Designing a nanobody against Cas2

The target is the CRISPR-associated endoribonuclease Cas2 from Pyrodictiaceae, and the binder is a nanobody.

Target sequence: MIVIVAYDISDDYKRDRAAKLLLSMGFQRIQRSLYAARGGREKARQVAAALKRIIDPVTDRVDIILVHDHTWETRIVIGEGANIPGAKPKPGVTLA

Starting nanobody: EVQLVESGGGLVQAGGSLRLSCVASGITFYYDFHAWYRQPPGNERDWVATIFDDLTIYADSVKGRFTVSRDNAKNTLYLQMNSLEPEDTATYYCWDGDSKIWGQGTLVTVSS

The predicted pose of the binder on its target:
């Protein structure tokens, strides 16, 4: 299973803390506010509980999505993402 | 110049305990985000625990047996490992959230 975390956090300090939390838990940065890591429902619950301590529940939003490894590994990627901080370069998938 | 050095690994019988240390040099640990990871032989690196502010978070496989803590005076992160099982055999790494660096690791072997 792959845990995918997408967030929209207004405050810069809280947004930086959310990113550090995810990195500390083994997440890879896929886009500026999109992270993924191996894990199941327990890891997803732990991330949710930790992010609840960081975000403003009125202004902010976090979506946590579980997918199978194959679904994640065969996703279509367009563009190099050179401006994404800390993200691993990944070749774009040719549109077919 | 910025380094994290893990120590305290070794051979221990199942049911035993070990305390790992991670000493930082070239940086000061902040009271922000730090983590422990482990890499079992022939497997990928797995998250073990995270500490930030007054919160500690543990992987389900170690919850209730492992405790992470910090000692700012010694610039050191600790992992107390109790009730060790053979499945805990791995190289253990610490991680720092500000520098985003890893240590070189310390080997823990748990015999049955």
């Amino acid at each position: 299973m792959i845990v995918i975390v997408a967030y929209d956090i207004s405050d810069d300090y809280k947004r930086d803390r959310a990113a550090k939390l995810l990195l500390s838990m083994g997440f890879q940065r896929i886009q500026r506010s999109l992270y993924a890591a191996r894990g199941g429902r327990e890891k997803a619950r732990q991330v949710a509980a930790a992010l609840k301590r960081i975000i403003d529940p009125v202004t902010d939003r976090v979506d946590i999505i579980l997918v199978h490894d194959h679904t994640w590994e065969t996703r279509i990627v367009i563009g190099e993402g050179a401006n994404i901080p800390g993200a691993k370069p990944k070749p774009g998938v040719t549109l077919a | 110049e910025v380094q994290l050095v893990e120590s305290g690994g070794g051979l221990v019988q199942a049911g035993g305990s070990l305390r790992l240390s991670c000493v930082a040099s070239g940086i000061t640990f902040y009271y922000d985000f730090h983590a422990w990871y482990r890499q079992p032989p022939g497997n990928e690196r797995d998250w073990v625990a995270t500490i930030f502010d007054d919160l500690t978070i543990y992987a389900d496989s170690v919850k209730g047996r492992f405790t992470v803590s910090r000692d700012n005076a010694k610039n050191t992160l600790y992992l107390q490992m109790n009730s060790l099982e053979p499945e805990d055999t791995a190289t253990y790494y610490c991680w720092d959230g500000d520098s985003k660096i890893w240590g070189q690791g310390t080997l823990v072997t748990v015999s049955s």

The site lies mainly on target helices, spanning Arg17 to Met25 and Glu42 to Ile54, with Gly26 in a loop and Arg38 on a strand. Numbering runs sequentially along each chain, without an antibody scheme. All structures and binding effects here are model predictions, and experiments might show something different.

Each candidate makes one mutation in the current lead, initially the starting nanobody, and is carried forward only if it improves on it.

The binder's Phe33, in CDR1, rests against target Arg17, Lys20 and Leu21. Should you prioritize Phe33 to Asp? No, predicted binding falls sharply. The aspartate hydrogen-bonds to the backbone of Leu21, but the ring's packing is gone, and binder Tyr37 and Thr50 lose hydrogen bonds to target Ser24. A small charged group probably cannot replace a broad nonpolar face.

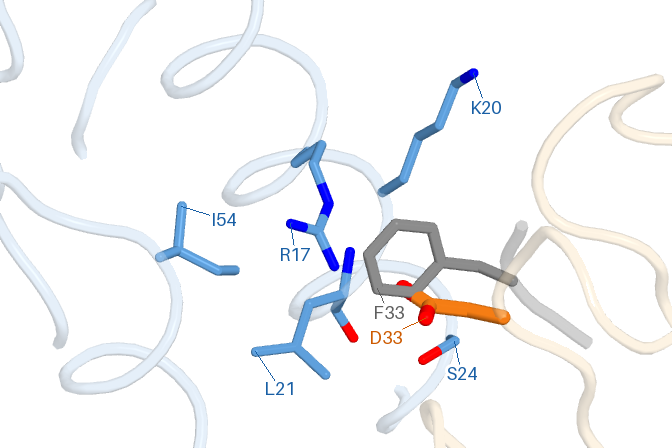
Phe33 to Asp near target Arg17, Lys20 and Leu21, with the old side chain gray, the new one orange and target residues blue. The close-ups each come from a single predicted structure, whose polar contacts are dashed; the description keeps to bonds found in a majority of the models.

In CDR3, binder Lys100 lies against target Leu23. What is Lys100 to Glu likely to do to binding? Likely nothing, by this prediction. The glutamate only grazes Leu23, which suggests that neither this contact nor the charge here matters much.

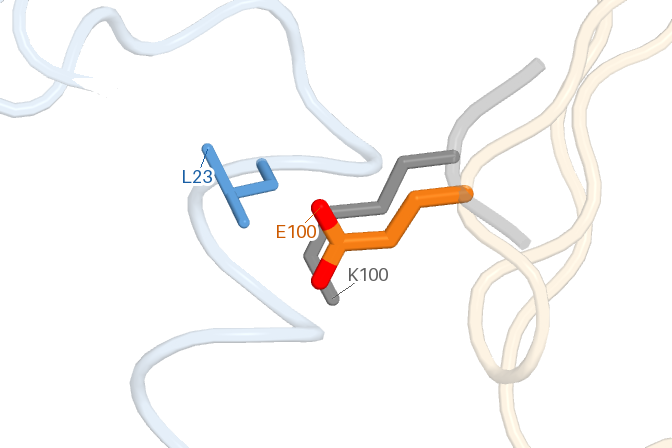
Lys100 to Glu beside target Leu23.

Asp53, in the binder's CDR2, forms a salt bridge with target Arg17. How does Asp53 to Asn compare with the current lead? It is predicted to bind more weakly. Asparagine keeps no lasting contact with the target, and nearby binder Phe52 slips off Leu21. Since the two side chains are similar in size, the missing charge is the likely cause.

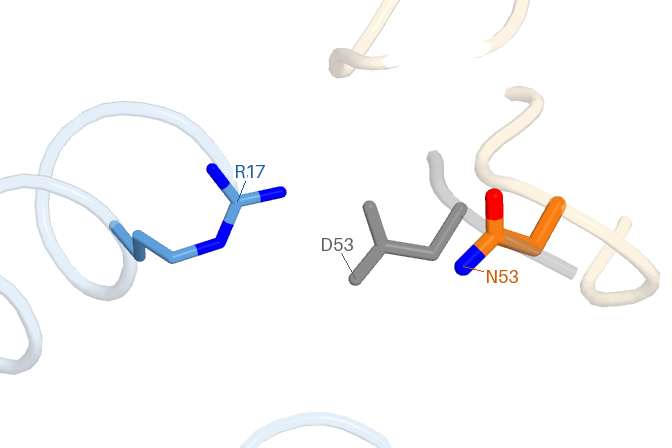
Asp53 to Asn beside target Arg17.

Next door, binder Phe52 covers target Leu21 and Ala50. Is Phe52 to His worth prioritizing? No, computed binding falls. Histidine hydrogen-bonds to Arg17, but the nonpolar packing disappears, as does the salt bridge from binder Asp53. The new bond seems a poor exchange for both.

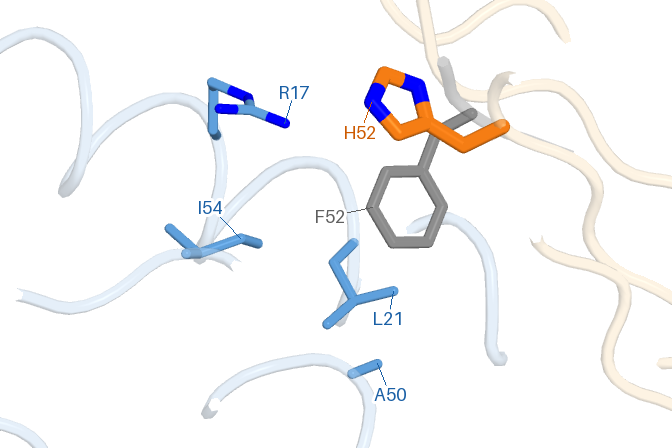
Phe52 to His among target Arg17, Leu21, Ala50 and Ile54.

The binder's Ala35, in CDR1, sits against target Ser24. What should we expect from Ala35 to Phe? A large loss of predicted binding. The nanobody can no longer be placed on the target with confidence, so there are no reliable contacts to read. Plausibly, a space that suits a methyl group cannot hold a ring.

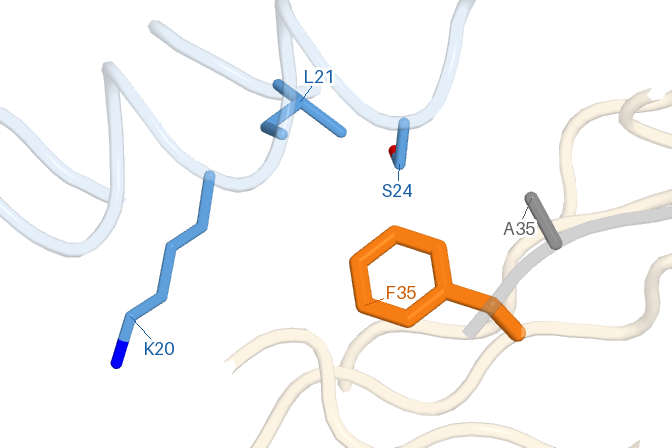
Ala35 to Phe near target Lys20, Leu21 and Ser24.

Binder Leu55, in CDR2, leans on target Arg53. How does Leu55 to Met compare with the current lead? It is predicted to bind more tightly and becomes the current lead. Methionine settles against Ala49 and Ala50 instead. Its flexible, unbranched chain probably fits the nonpolar helix surface that these small residues leave exposed.

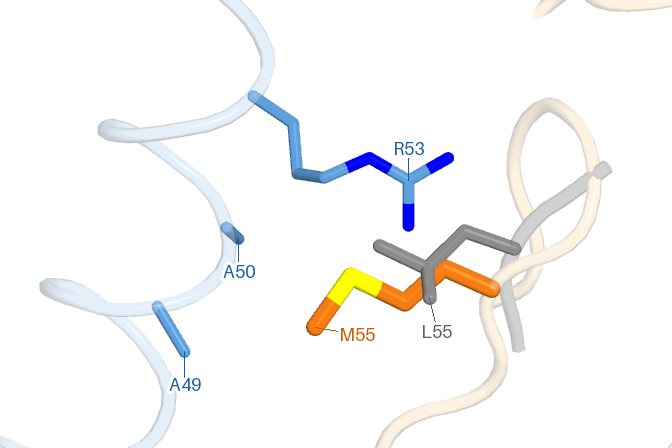
Leu55 to Met near target Ala49, Ala50 and Arg53.

Gly97, in the binder's CDR3, only brushes target Lys20. Should Gly97 to Leu be a priority? No, modelled binding drops steeply. Leucine reaches Lys20 and Leu23, but binder Ala35 and Tyr37 lose their packing against Ser24, and Lys100 leaves Leu23. The added bulk may lift the surrounding surface away from the target.

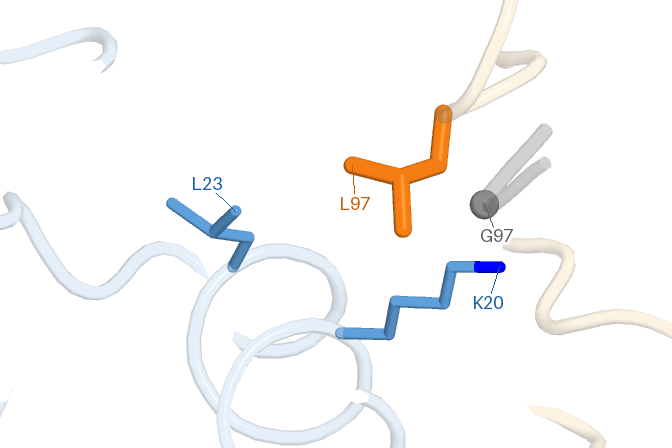
Gly97 to Leu near target Lys20 and Leu23.

In the current lead, binder Asp98 of CDR3 forms a salt bridge with target Lys20. What is Asp98 to Phe likely to do? It is expected to diminish binding. The ring hardly meets Lys20, and binder Lys100 loses touch with Leu23. A charge pair has apparently been given up with little in return.

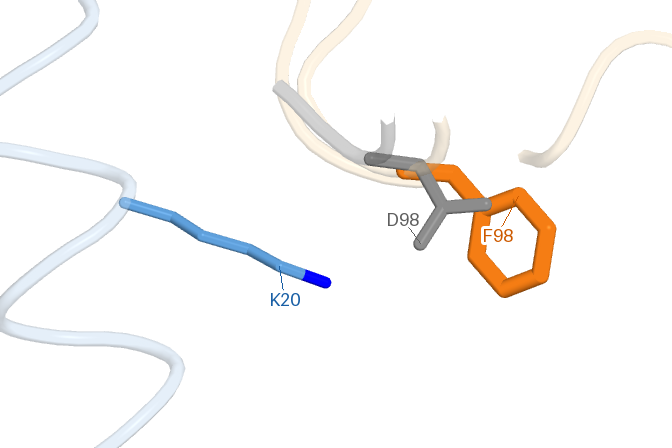
Asp98 to Phe beside target Lys20.

Back in CDR2, binder Asp53 still pairs with target Arg17. How does Asp53 to Phe compare with the current lead? Its predicted binding is far weaker. The ring lies against Arg17, while binder Tyr37 and Lys100 lose packing on Ser24 and Leu23. Together with the asparagine result, this suggests that the position needs a negative charge and that bulk adds a further cost.

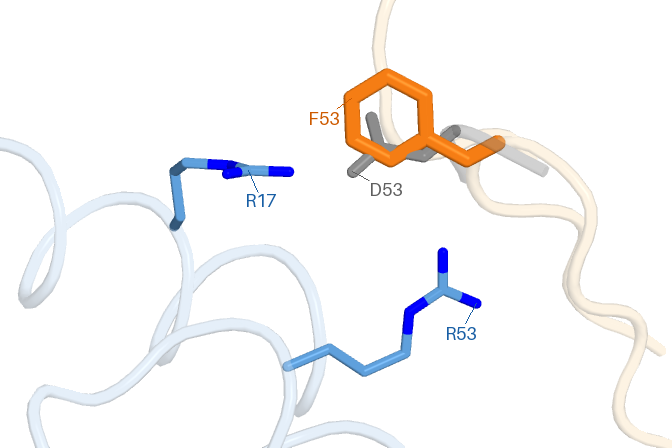
Asp53 to Phe near target Arg17 and Arg53.

Binder Gly97 makes only glancing contact with target Lys20. Would you prioritize Gly97 to Thr? The prediction says no, as binding falls sharply. Threonine presses on Lys20, but binder Tyr37 and Lys100 again lose their packing. Even a modest side chain may crowd this spot, or the loop may need glycine's backbone freedom.

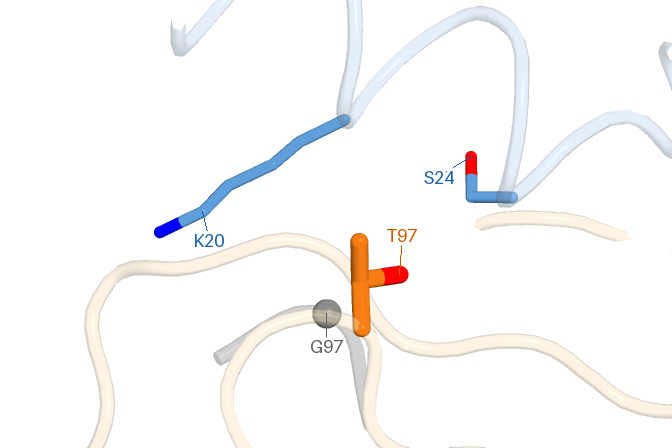
Gly97 to Thr near target Lys20 and Ser24.

Binder Ala35 tucks its methyl group against target Ser24. What is the likely effect of Ala35 to Gln? Computed binding is greatly diminished, and again no dependable bound arrangement emerges. A flexible polar chain fares as poorly as the aromatic ring, pointing to size as the problem.

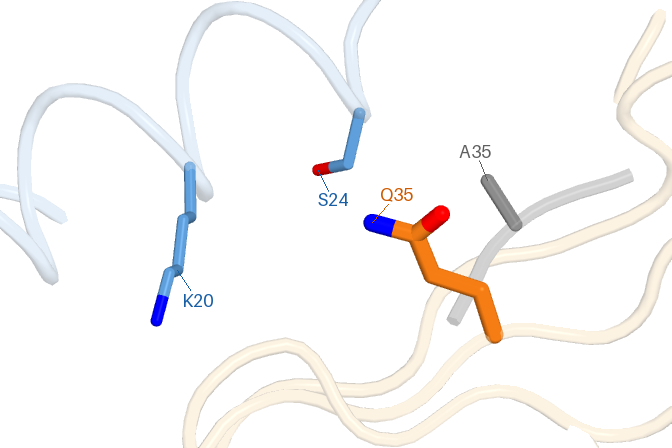
Ala35 to Gln near target Lys20 and Ser24.

The binder's Ile57, in CDR2, touches target Met25 and Gln46. How does Ile57 to Leu compare with the current lead? It is predicted to bind more tightly, so it takes over as the current lead, with Met55 retained. Leucine touches the same residues, so the contacts do not explain the gain. Moving the branch one carbon outward may simply improve the fit.

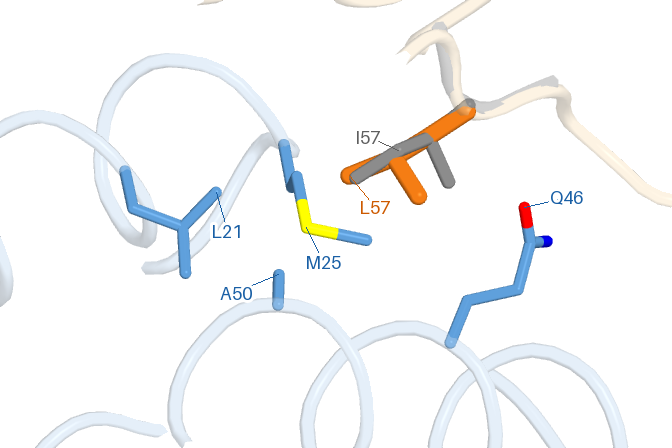
Ile57 to Leu near target Leu21, Met25, Gln46 and Ala50.

Binder Gly97 still lies just at the edge of target Lys20. Does Gly97 to Asp deserve priority? No, predicted binding falls. Aspartate meets Lys20 and Leu23 without forming a salt bridge, while binder Tyr37 and Thr50 lose packing on Ser24 and Lys100 leaves Leu23. The nearby positive charge may soften the penalty relative to leucine or threonine, but any side chain seems to disturb the fit.

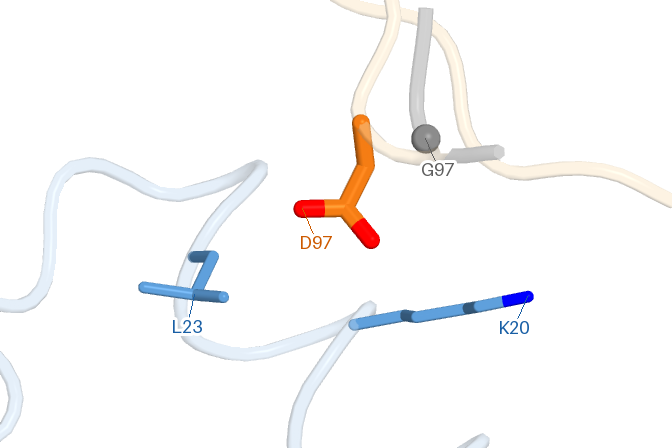
Gly97 to Asp near target Lys20 and Leu23.

Tyr31, in the binder's CDR1, has no consistent contact with the target. What is Tyr31 to Asn likely to do? Likely nothing, as modelled binding is about the same. Asparagine also stays clear of the target, so this position appears to contribute little.

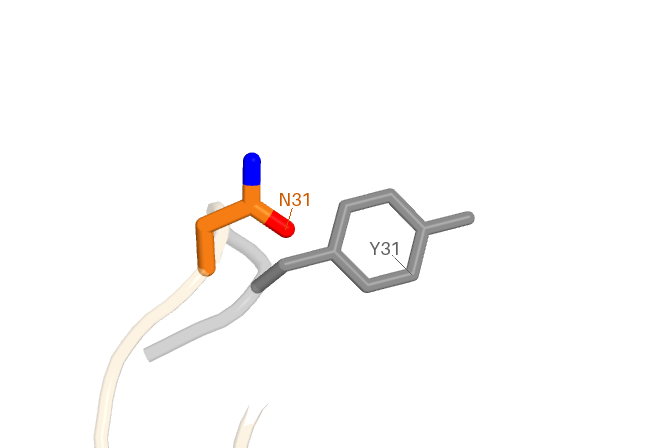
Tyr31 to Asn, with no target residue close enough to be drawn.

Binder Phe52 now covers target Ile54 as well as Leu21 and Ala50. How does Phe52 to Thr compare with the current lead? It is expected to bind more weakly. Threonine makes no stable contact, binder Asp53 loses its salt bridge to Arg17, and Met55 comes away from Ala49. Histidine broke that bridge too, so phenylalanine probably both fills the patch and positions its neighbors.

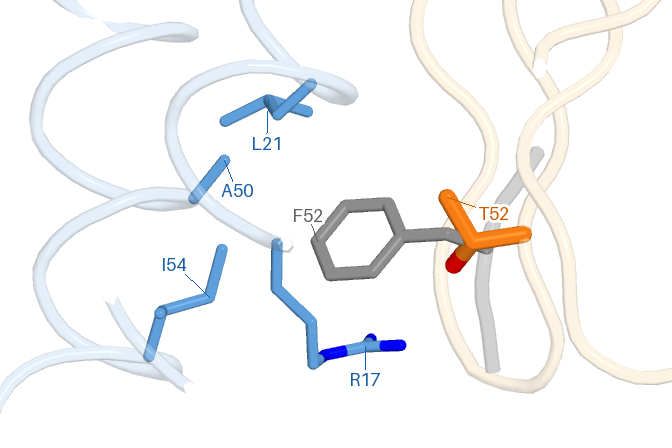
Phe52 to Thr among target Arg17, Leu21, Ala50 and Ile54.

Binder Phe33 is now nestled among target Arg17, Lys20, Leu21 and Ile54. Should you prioritize Phe33 to Trp? No, computed binding falls a long way. Tryptophan hydrogen-bonds to the backbone of Arg17 and lies against Lys20, Leu21 and Ser24. However, binder Tyr37, Phe52 and Met55 lose packing on Ser24, Ala50 and Ala49, respectively. With aspartate also faring badly, the space seems to suit a nonpolar ring of phenylalanine's size.

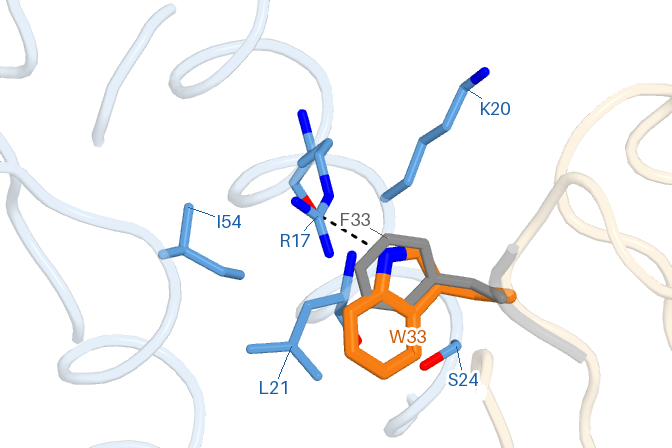
Phe33 to Trp among target Arg17, Lys20, Leu21, Ser24 and Ile54.

Binder Asp98 pairs its charge with target Lys20. What is Asp98 to Glu likely to do to binding? The prediction shows little change, and the current lead stays. Glutamate keeps the salt bridge. Set beside the phenylalanine result, this suggests that charge matters more here than exact length.

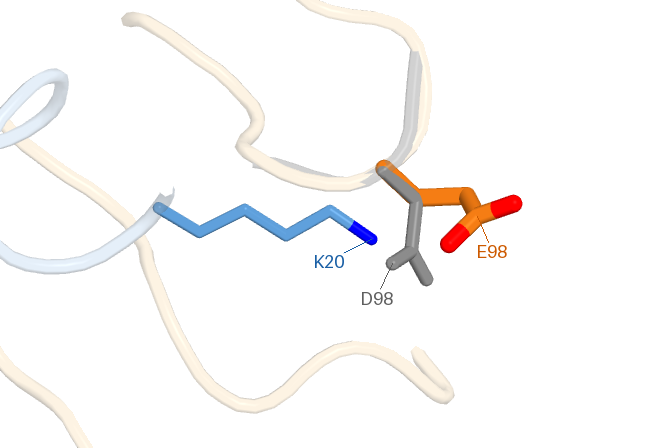
Asp98 to Glu beside target Lys20.

The best design overall carries Leu55 to Met and Ile57 to Leu. It is predicted to bind far better than the starting nanobody, and its interface is modelled with confidence.

Final nanobody: EVQLVESGGGLVQAGGSLRLSCVASGITFYYDFHAWYRQPPGNERDWVATIFDDMTLYADSVKGRFTVSRDNAKNTLYLQMNSLEPEDTATYYCWDGDSKIWGQGTLVTVSS

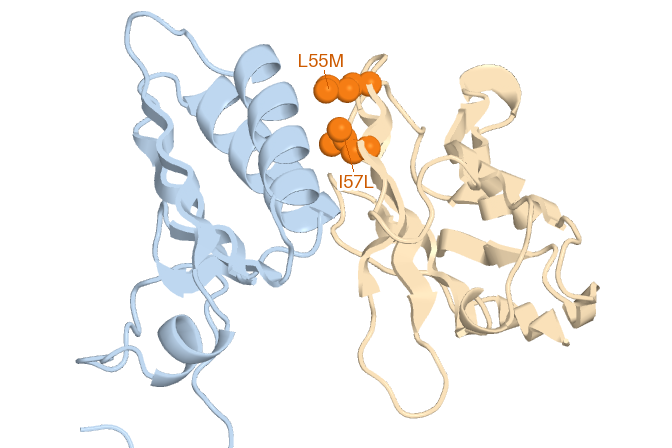
The whole final complex, with the target pale blue, the binder pale orange and the side chains that differ from the start, Met55 and Leu57, as orange spheres.

The predictions favor a binder with a closely fitted nonpolar center. Binder Phe33 and Phe52 cover the patch around target Leu21 and Ile54, and both are best left as phenylalanine among the residues tried. Beside them, methionine at binder position 55 suits target Ala49 and Ala50, and leucine at 57 suits target Met25 and Gln46.

They also favor acidic side chains facing the target's basic residues: aspartate at binder position 53 for Arg17, and aspartate or glutamate at 98 for Lys20. Binder Asp32, Glu44 and Asp54 pair with target Lys20, Arg38 and Arg53, and binder Lys63 with target Glu42, although none of these is tested by mutation. Binder positions 31 and 100 appear more forgiving.

Finally, the predictions favor a close approach to target Ser24, where binder Tyr37, Trp47 and Thr50 hydrogen-bond to the backbone. They argue against enlarging binder Ala35 or Gly97, removing the charge at 53 or 98, and accepting a new contact that costs the packing around it.